The starting design was a 123-residue nanobody modelled against acetolactate synthase from Oxalobacteraceae, or what may be one domain of it. It sat across a helix and the neighbouring strands of the target, using all three CDRs and part of its framework.

Target sequence: MLITVDTDRVIELRRLVARACGNRLSFLRMQPIEHASRMQVWLRVREPGVQRVIDAVTRALPAAQLGRVVPA

Starting nanobody: DVQLVESGGGLVQPGGSLRLSCAASGRTSSIFFMGWFRQAPGKEREFIGAIIWNDGPTYYALSEYGRFTISRDNSKNTLYLQMNSLRPEDTAVYYCAALAYSSSGGDTFIEYWGQGTLVTVSS

Predicted complex (target, then binder):
Amino acid sequence: MLITVDTDRVIELRRLVARACGNRLSFLRMQPIEHASRMQVWLRVREPGVQRVIDAVTRALPAAQLGRVVPA
Amino acid sequence: DVQLVESGGGLVQPGGSLRLSCAASGRTSSIFFMGWFRQAPGKEREFIGAIIWNDGPTYYALSEYGRFTISRDNSKNTLYLQMNSLRPEDTAVYYCAALAYSSSGGDTFIEYWGQGTLVTVSS
Repeated sequence: MLITVDTDRVIELRRLVARACGNRLSFLRMQPIEHASRMQVWLRVREPGVQRVIDAVTRALPAAQLGRVVPA
Repeated sequence: DVQLVESGGGLVQPGGSLRLSCAASGRTSSIFFMGWFRQAPGKEREFIGAIIWNDGPTYYALSEYGRFTISRDNSKNTLYLQMNSLRPEDTAVYYCAALAYSSSGGDTFIEYWGQGTLVTVSS
């Protein structure tokens, strides 16, 4: 699962994912893009954690871009 | 663990300048992100800027404040925030924060925060 956010929201994004997933989060990586103005965040989440992340991010960070969801 | 300690806060007149310091200790080589935030009473915490270490070059992410700059010392253990042309609206607690790679998982970041340093801009 890929999420792209403004760098000023990256700590908030991490907190949202941690709350939504708990033990279901096994992988989180960050890659700066656009001269670190934005961050690509790669997640591996067990079901049903994917939908919980989508719901939390859509509600709290509407400017975030939700990308490709890849089955674990 | 990583420990972050802010310093340099205080009372300053409008138009003045302050330089804040954030001293990092512990497992500082694992830090991916180290930055400044502030929170005024009754307001949400606001991002100011950060330094980001990737496997290649070092990046600086800045808010669009022209009055503030971020720098570091050569050891990468101290992050600075230079604040110029200060205004009463800049009155807040200024926090240093870091994201560090987890040594146990390698796949997950650990979030660290300092205790904050108060900046008051008032005549």

Numbering runs sequentially along each chain, not by an antibody scheme. The binder's F33, F37, L99 and W113 gathered around I11 on the target helix, while its E111 formed salt bridges with that helix's R14 and R15. Binder F32, I52, N54 and Y59 surrounded target P32, and CDR3 lay along the target strand from F27 to M30. Nothing was measured in a lab: the structures were predicted, and each effect was judged by how the model rated the interface.

Each mutant was compared with its parent sequence, the best design up to that point. The first carried F109->H in CDR3, where the phenylalanine had rested against target L28, R29 and M30 and hydrogen-bonded through its backbone to R14. Computed binding went down. The model could not place the mutant reliably, but a polar imidazole was probably a poor match for the leucine and methionine there.

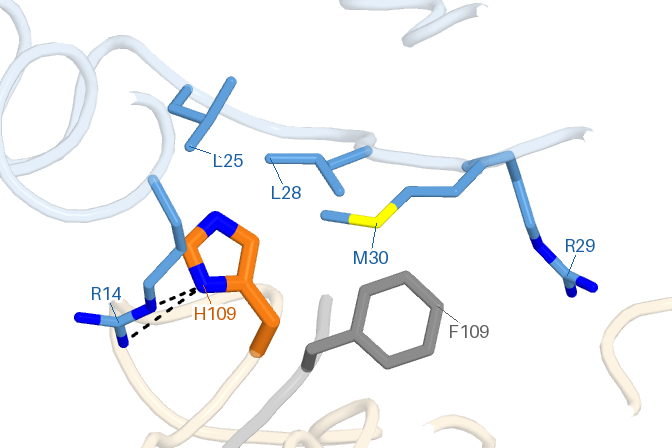
F109->H, with the old side chain in gray, the new one in orange, and target R14, L25, L28, R29 and M30 in blue. Each close-up shows one of several predicted models, with close polar atoms joined by dashes; the description keeps to bonds found in a majority of the models.

Next came Y59->F in CDR2 with D107->K in CDR3. The tyrosine had touched target P32, H35 and A36; the aspartate had contacted target F27, paired backbones with L28 and formed a salt bridge with R29. Computed binding fell sharply, and no dependable complex emerged. A lysine facing an arginine was the obvious suspect, though the lost hydroxyl could not be excluded.

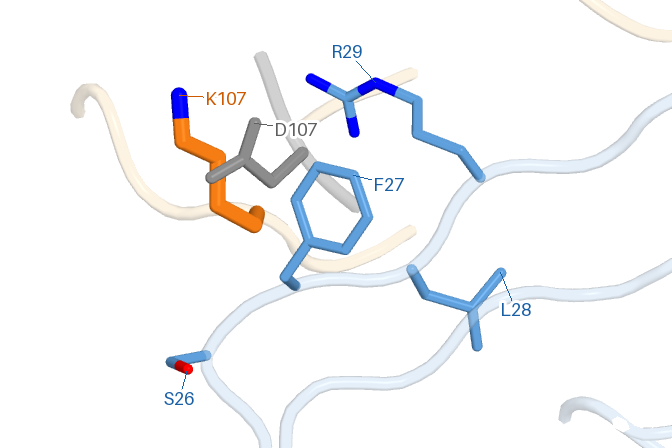
D107->K beside target S26, F27, L28 and R29.

One mutant combined I52->V, G106->Y, F109->L and I110->E. Binder I52 had lain against target P32 and M39, and F109 against L28 through M30, whereas G106 and I110 had only grazed target R29 and R14, respectively. Computed binding went up, and this became the parent sequence. The valine added target A36, the tyrosine met F27 and R29 and paired backbones with L28, and the leucine settled among R14, L28 and M30. The glutamate found no steady partner. Binder Y101 also engaged target R29 and M30, while binder L99 lost M30. A closer fit along the strand may have helped, but no single substitution could be credited.

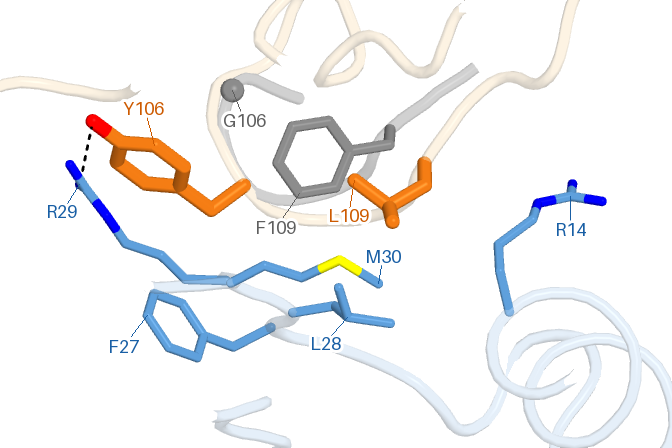
F109->L and G106->Y with target R14, F27, L28, R29 and M30.

Y101->F removed the hydroxyl from a CDR3 tyrosine that had leaned on target R29 and hydrogen-bonded to the backbone of M30. The result was a large drop in computed binding. With no trustworthy pose to inspect, the simplest inference was that this particular parent depended on that hydrogen bond.

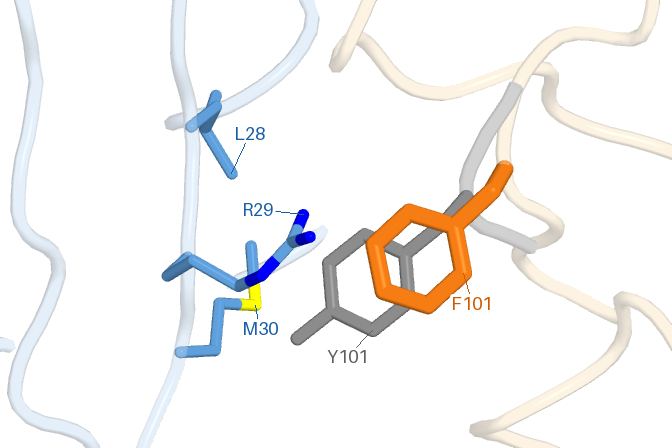
Y101->F near target L28, R29 and M30.

F32->V in CDR1 and L99->E in CDR3 changed residues that had contacted target M30 and I11, respectively. Computed binding went down steeply, leaving the binder without a convincing placement. Valine may have been too short to reach the methionine, and a carboxylate would be costly to bury against isoleucine; either could have been responsible.

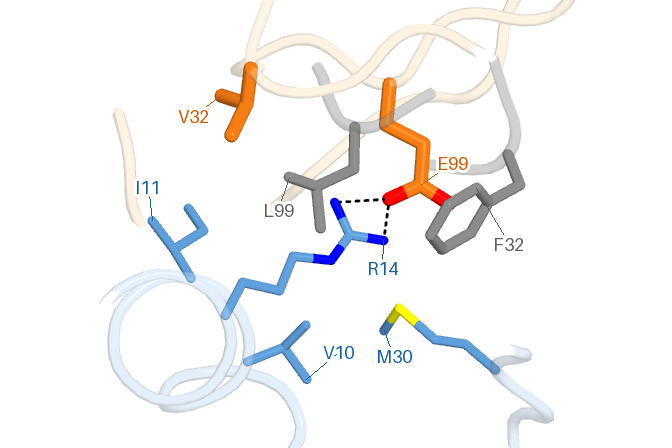
L99->E and F32->V with target V10, I11, R14 and M30.

N54->G, Y101->R and Y106->G were made together. The asparagine had only brushed target M30 through P32, but both tyrosines had lain against target R29 and hydrogen-bonded to the strand's backbone. Computed binding declined. Binder G54 still skimmed target P32, while R101 and G106 held no lasting contacts, suggesting that CDR3 had lost part of its grip on the strand.

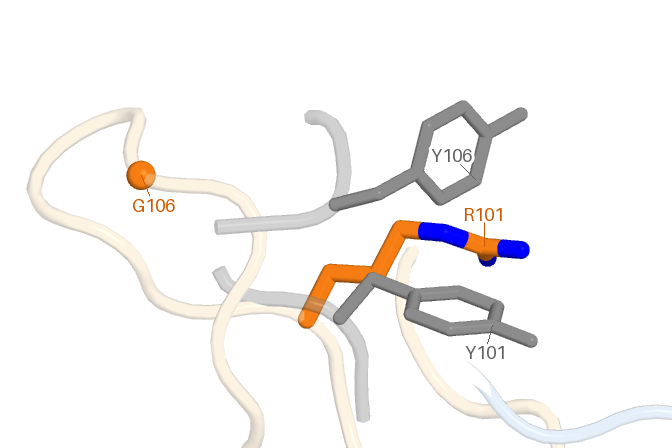
Y106->G and Y101->R, with the old binder laid onto the new pose and no target residue close enough to draw.

T108->I replaced a CDR3 threonine that had scarcely reached target L25. Computed binding rose, and the substitution was kept. The isoleucine lay against target S26 and F27, where an all-hydrocarbon side chain plausibly fitted better. The interface also shifted: binder F32 gained target P32 and M39, and binder N54 gained P32, while binder L109 let go of target R14 and E111 of target I11.

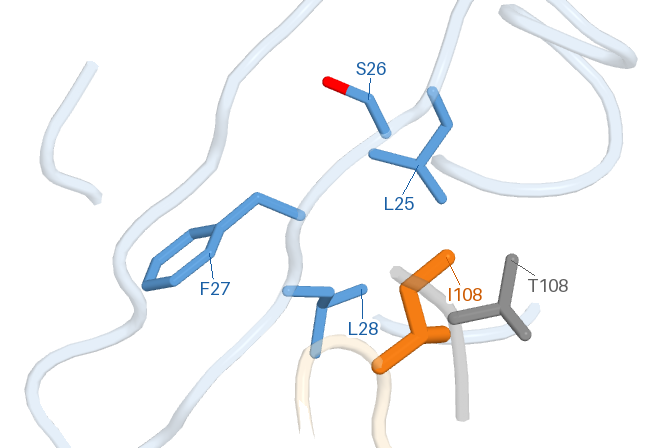
T108->I alongside target L25, S26, F27 and L28.

N54->T was then paired with L109->Y. In this parent the asparagine had hydrogen-bonded to target Q31 and touched P32, and the leucine had sat against target L28 and M30, pairing backbones with the former. Computed binding dropped a long way, and the model settled on no clear pose. Since phenylalanine had been accommodated at 109 and histidine had fared worse, polarity there was a reasonable suspect, although the threonine may have contributed.

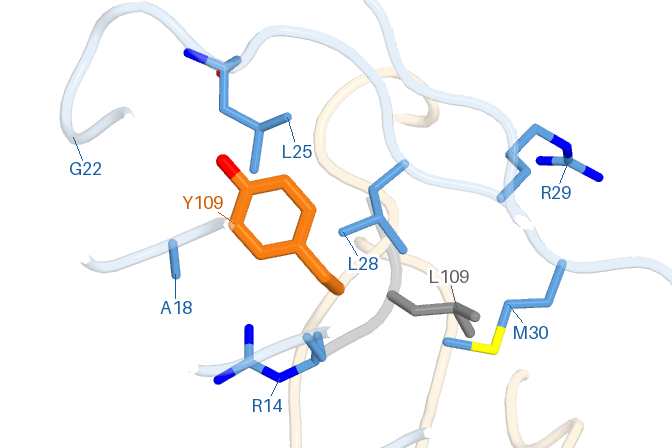
L109->Y laid onto the earlier design's pose, with target residues including R14, L25, L28 and M30.

Y59->E put an acid in place of the ring that had covered target P32, H35 and A36. This alone sent computed binding far down. No reliable complex was predicted, probably because the proline and alanine offered a charged group nothing in return for shedding its water.

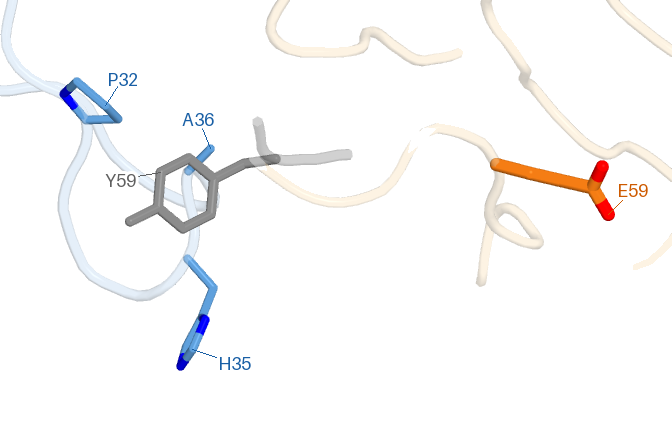
Y59->E laid onto the earlier design's pose, beside target P32, H35 and A36.

The same ring was changed by Y59->M, together with Y106->G, whose tyrosine by then made only a backbone hydrogen bond to target R29. Computed binding went up, and both substitutions entered the parent sequence. Methionine retained target P32, H35 and A36, glycine preserved the backbone bond, and binder A61 gained target A36. A flexible nonpolar chain may have suited that patch, and the ring at 106 seemed dispensable here, but the two effects were not separated.

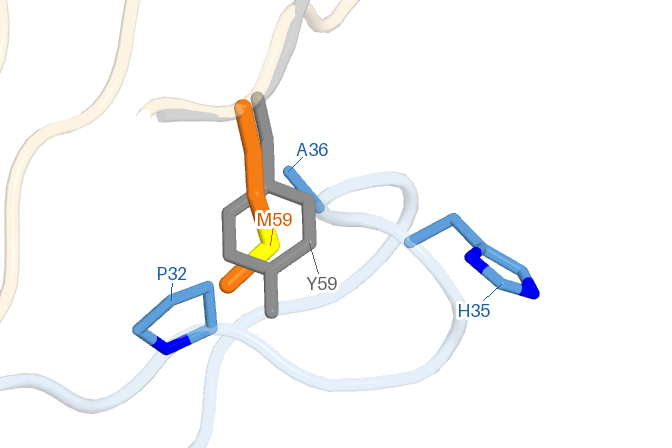
Y59->M with target P32, H35 and A36.

Y101->D, D107->I, I108->L and E111->W all fell in CDR3. The first three of the old residues had lined the target strand from S26 to M30, and the glutamate had bridged target R14 and R15. There was a steep fall in computed binding, with no credible pose. Losing the salt bridges and the aromatic contact with target R29 could each have mattered.

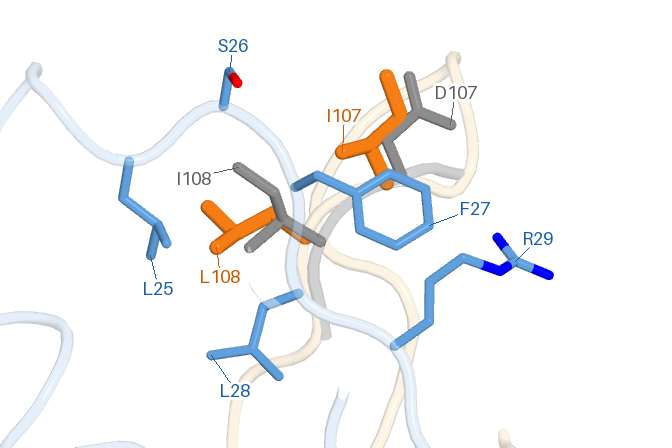
D107->I and I108->L laid onto the earlier design's pose, along target L25 through R29.

I108->F enlarged the side chain that had rested on target S26 and F27. Computed binding went down heavily. The ring touched target L25 instead, and binder F32 lost target P32 and M39. Binder N54 traded target P32 for a hydrogen bond to the M30 backbone, and binder L109 regained target R14. Much of the shift seen with isoleucine was thus undone, as though the ring could not sit in the same place.

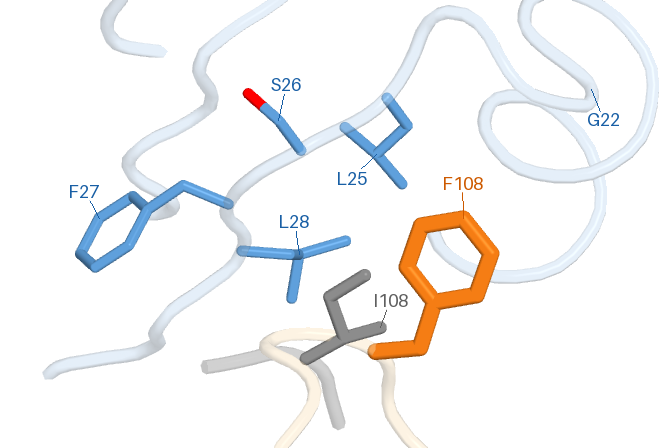
I108->F among target G22, L25, S26, F27 and L28.

Another mutant carried S29->F, V52->I and Y101->F. The CDR1 serine had made no stable contact, the valine had touched target P32 and M39, and the tyrosine had held target R29 and the M30 backbone. Computed binding increased, and all three were carried forward. Binder F29 had no steady partner either, I52 kept the valine's contacts, and F101 stayed on target R29 without the hydrogen bond. Salt bridges formed from binder D107 to target R29 and from binder E110 to target R14; binder I108 reached target L25, while G106 lost its backbone bond. Those bridges may have compensated, but the contacts did not really explain why Y101->F, so damaging alone in an earlier parent, was tolerated here.

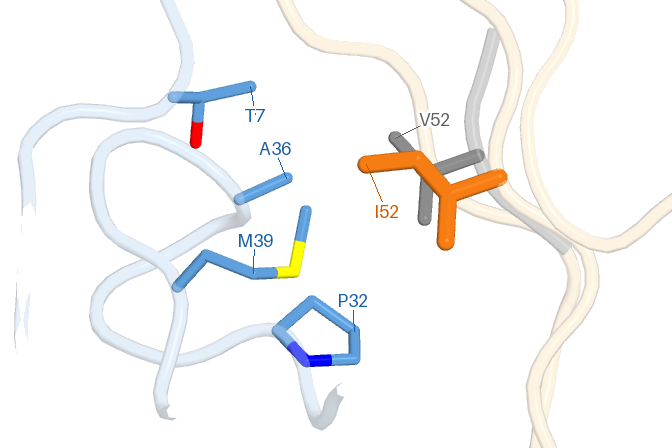
V52->I with target T7, P32, A36 and M39.

I108->L, E110->D and E111->D altered the isoleucine lying along target L25 to F27 and the glutamates paired with target R14 and, for E111, R15 too. Computed binding went down. Leucine kept its predecessor's contacts and added target L28, and D111 preserved its bridges, but D110 hardly reached R14. Binder L109 also lost its backbone pairing with target L28, bonding to R14 instead. The shorter acid at 110 and the loosened strand pairing were both plausible causes.

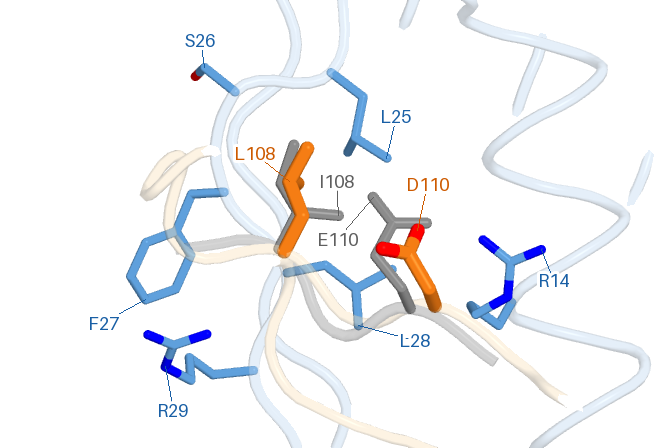
I108->L and E110->D with target R14 and L25 through R29.

F32->M, D107->Y, I108->Y and E111->K came as a set. The phenylalanine had covered target M30, P32 and M39, the isoleucine had lined the strand, and the two acids had paired with target R29, R14 and R15. Computed binding plunged, and the binder's position became uncertain. Removing both acids and adding a lysine near the arginines was probably costly, as the ring at 108 may have been.

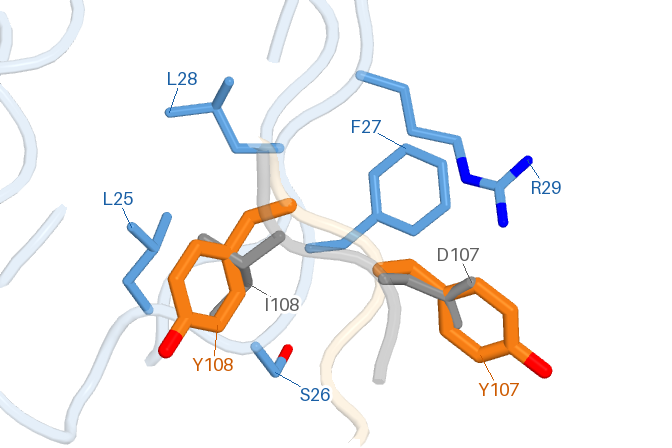
D107->Y and I108->Y laid onto the earlier design's pose, beside target L25 through R29.

G105->S changed a CDR3 glycine that had no persistent contact with the target. Computed binding held about level, and the parent sequence was retained. The serine found no partner either, consistent with a position outside the interface.

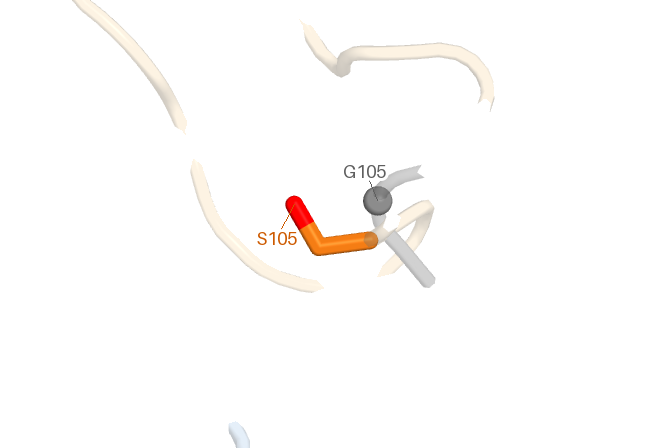
G105->S, with no target residue near enough to be drawn.

In the mutant bearing N54->T, L99->E and L109->V, the old residues had touched, in turn, target P32, then I11 and M30, then L28 through M30. Computed binding fell far below the parent's, with no well-defined complex. A buried charge at 99 was again a likely cause, though neither it nor the threonine was ever tested alone, and valine may have underfilled the space at 109.

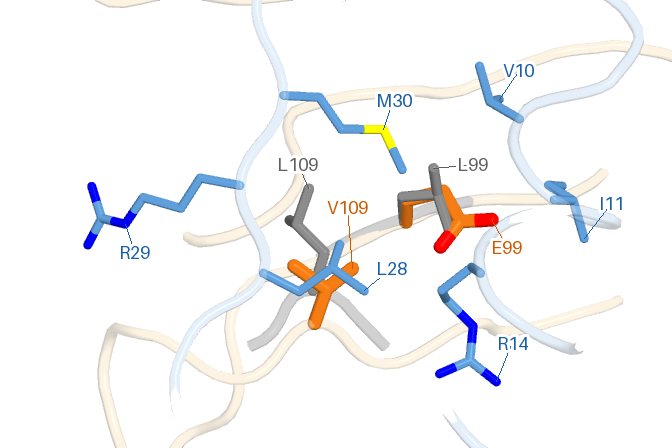
L109->V and L99->E laid onto the earlier design's pose, with target V10, I11, R14 and L28 through M30.

N54->F and E110->W put aromatic rings in place of an asparagine touching target P32 and a glutamate bridging target R14. Computed binding went down sharply. The model offered no firm pose, but tryptophan could not have kept the salt bridge, and phenylalanine may have crowded the proline.

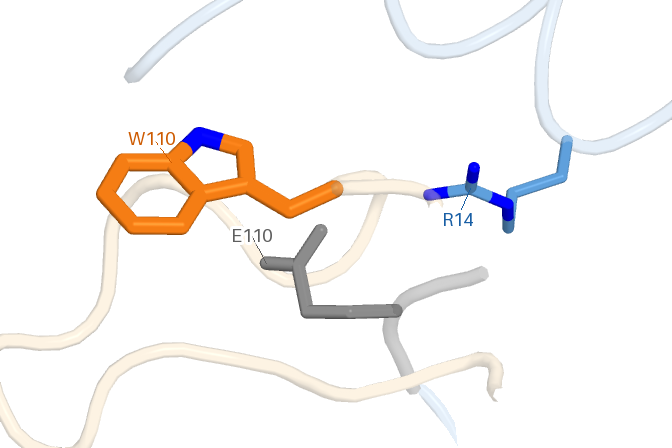
E110->W beside target R14.

F32->W, I52->V, L109->D and E110->R were also combined. The phenylalanine and isoleucine had shared target P32 and M39, the leucine had lain on target R29 and M30, and the glutamate had paired with target R14. Computed binding suffered a large fall. The aspartate made a salt bridge to target R29 and several hydrogen bonds, and the valine added A36, but the tryptophan missed P32 and the arginine only grazed R14. Binder F101 lost target R29, and binder F33 moved from target V10 to M39. The new polar contacts perhaps could not repay the charge reversal at 110 and the loss of a hydrophobic side chain at 109.

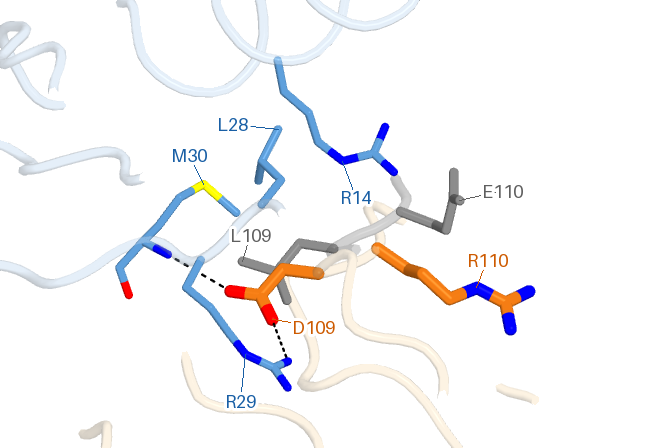
L109->D and E110->R with target R14, L28, R29 and M30.

The best design overall was therefore the parent sequence carrying S29->F, Y59->M, Y101->F, T108->I, F109->L and I110->E, with positions 52 and 106 back at their original residues. Its computed binding was far above the start's, and its interface was predicted with confidence.

Final sequence: DVQLVESGGGLVQPGGSLRLSCAASGRTFSIFFMGWFRQAPGKEREFIGAIIWNDGPTMYALSEYGRFTISRDNSKNTLYLQMNSLRPEDTAVYYCAALAFSSSGGDILEEYWGQGTLVTVSS

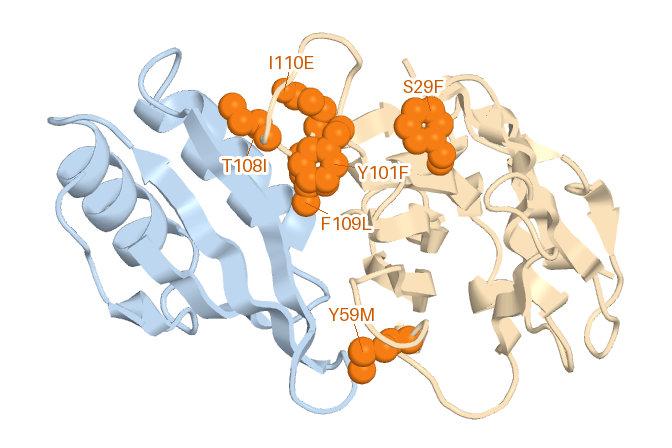
The whole final complex, with the target in pale blue, the binder in pale orange and side chains that differ from the start as orange spheres.

The predictions favored a binder that paired its CDR3 backbone with target L28 and met the target's arginines with acids: D107 for R29, E110 for R14, and E111 for R14 and R15. Between those charges they favored aliphatic side chains, isoleucine at 108 and leucine at 109, with an aromatic ring at 101 whose need for a hydroxyl depended on context. Target I11 stayed covered by the binder's hydrophobic F37, L99 and W113, and the patch around target P32 by binder F32, I52 and M59, with N54 alongside. The clearest things to avoid, from single substitutions, were glutamate at 59, phenylalanine at 108 and histidine at 109. Combined substitutions argued, less directly, against a charge at 99 or 109, against replacing F32 or N54, and against removing or reversing the CDR3 acids.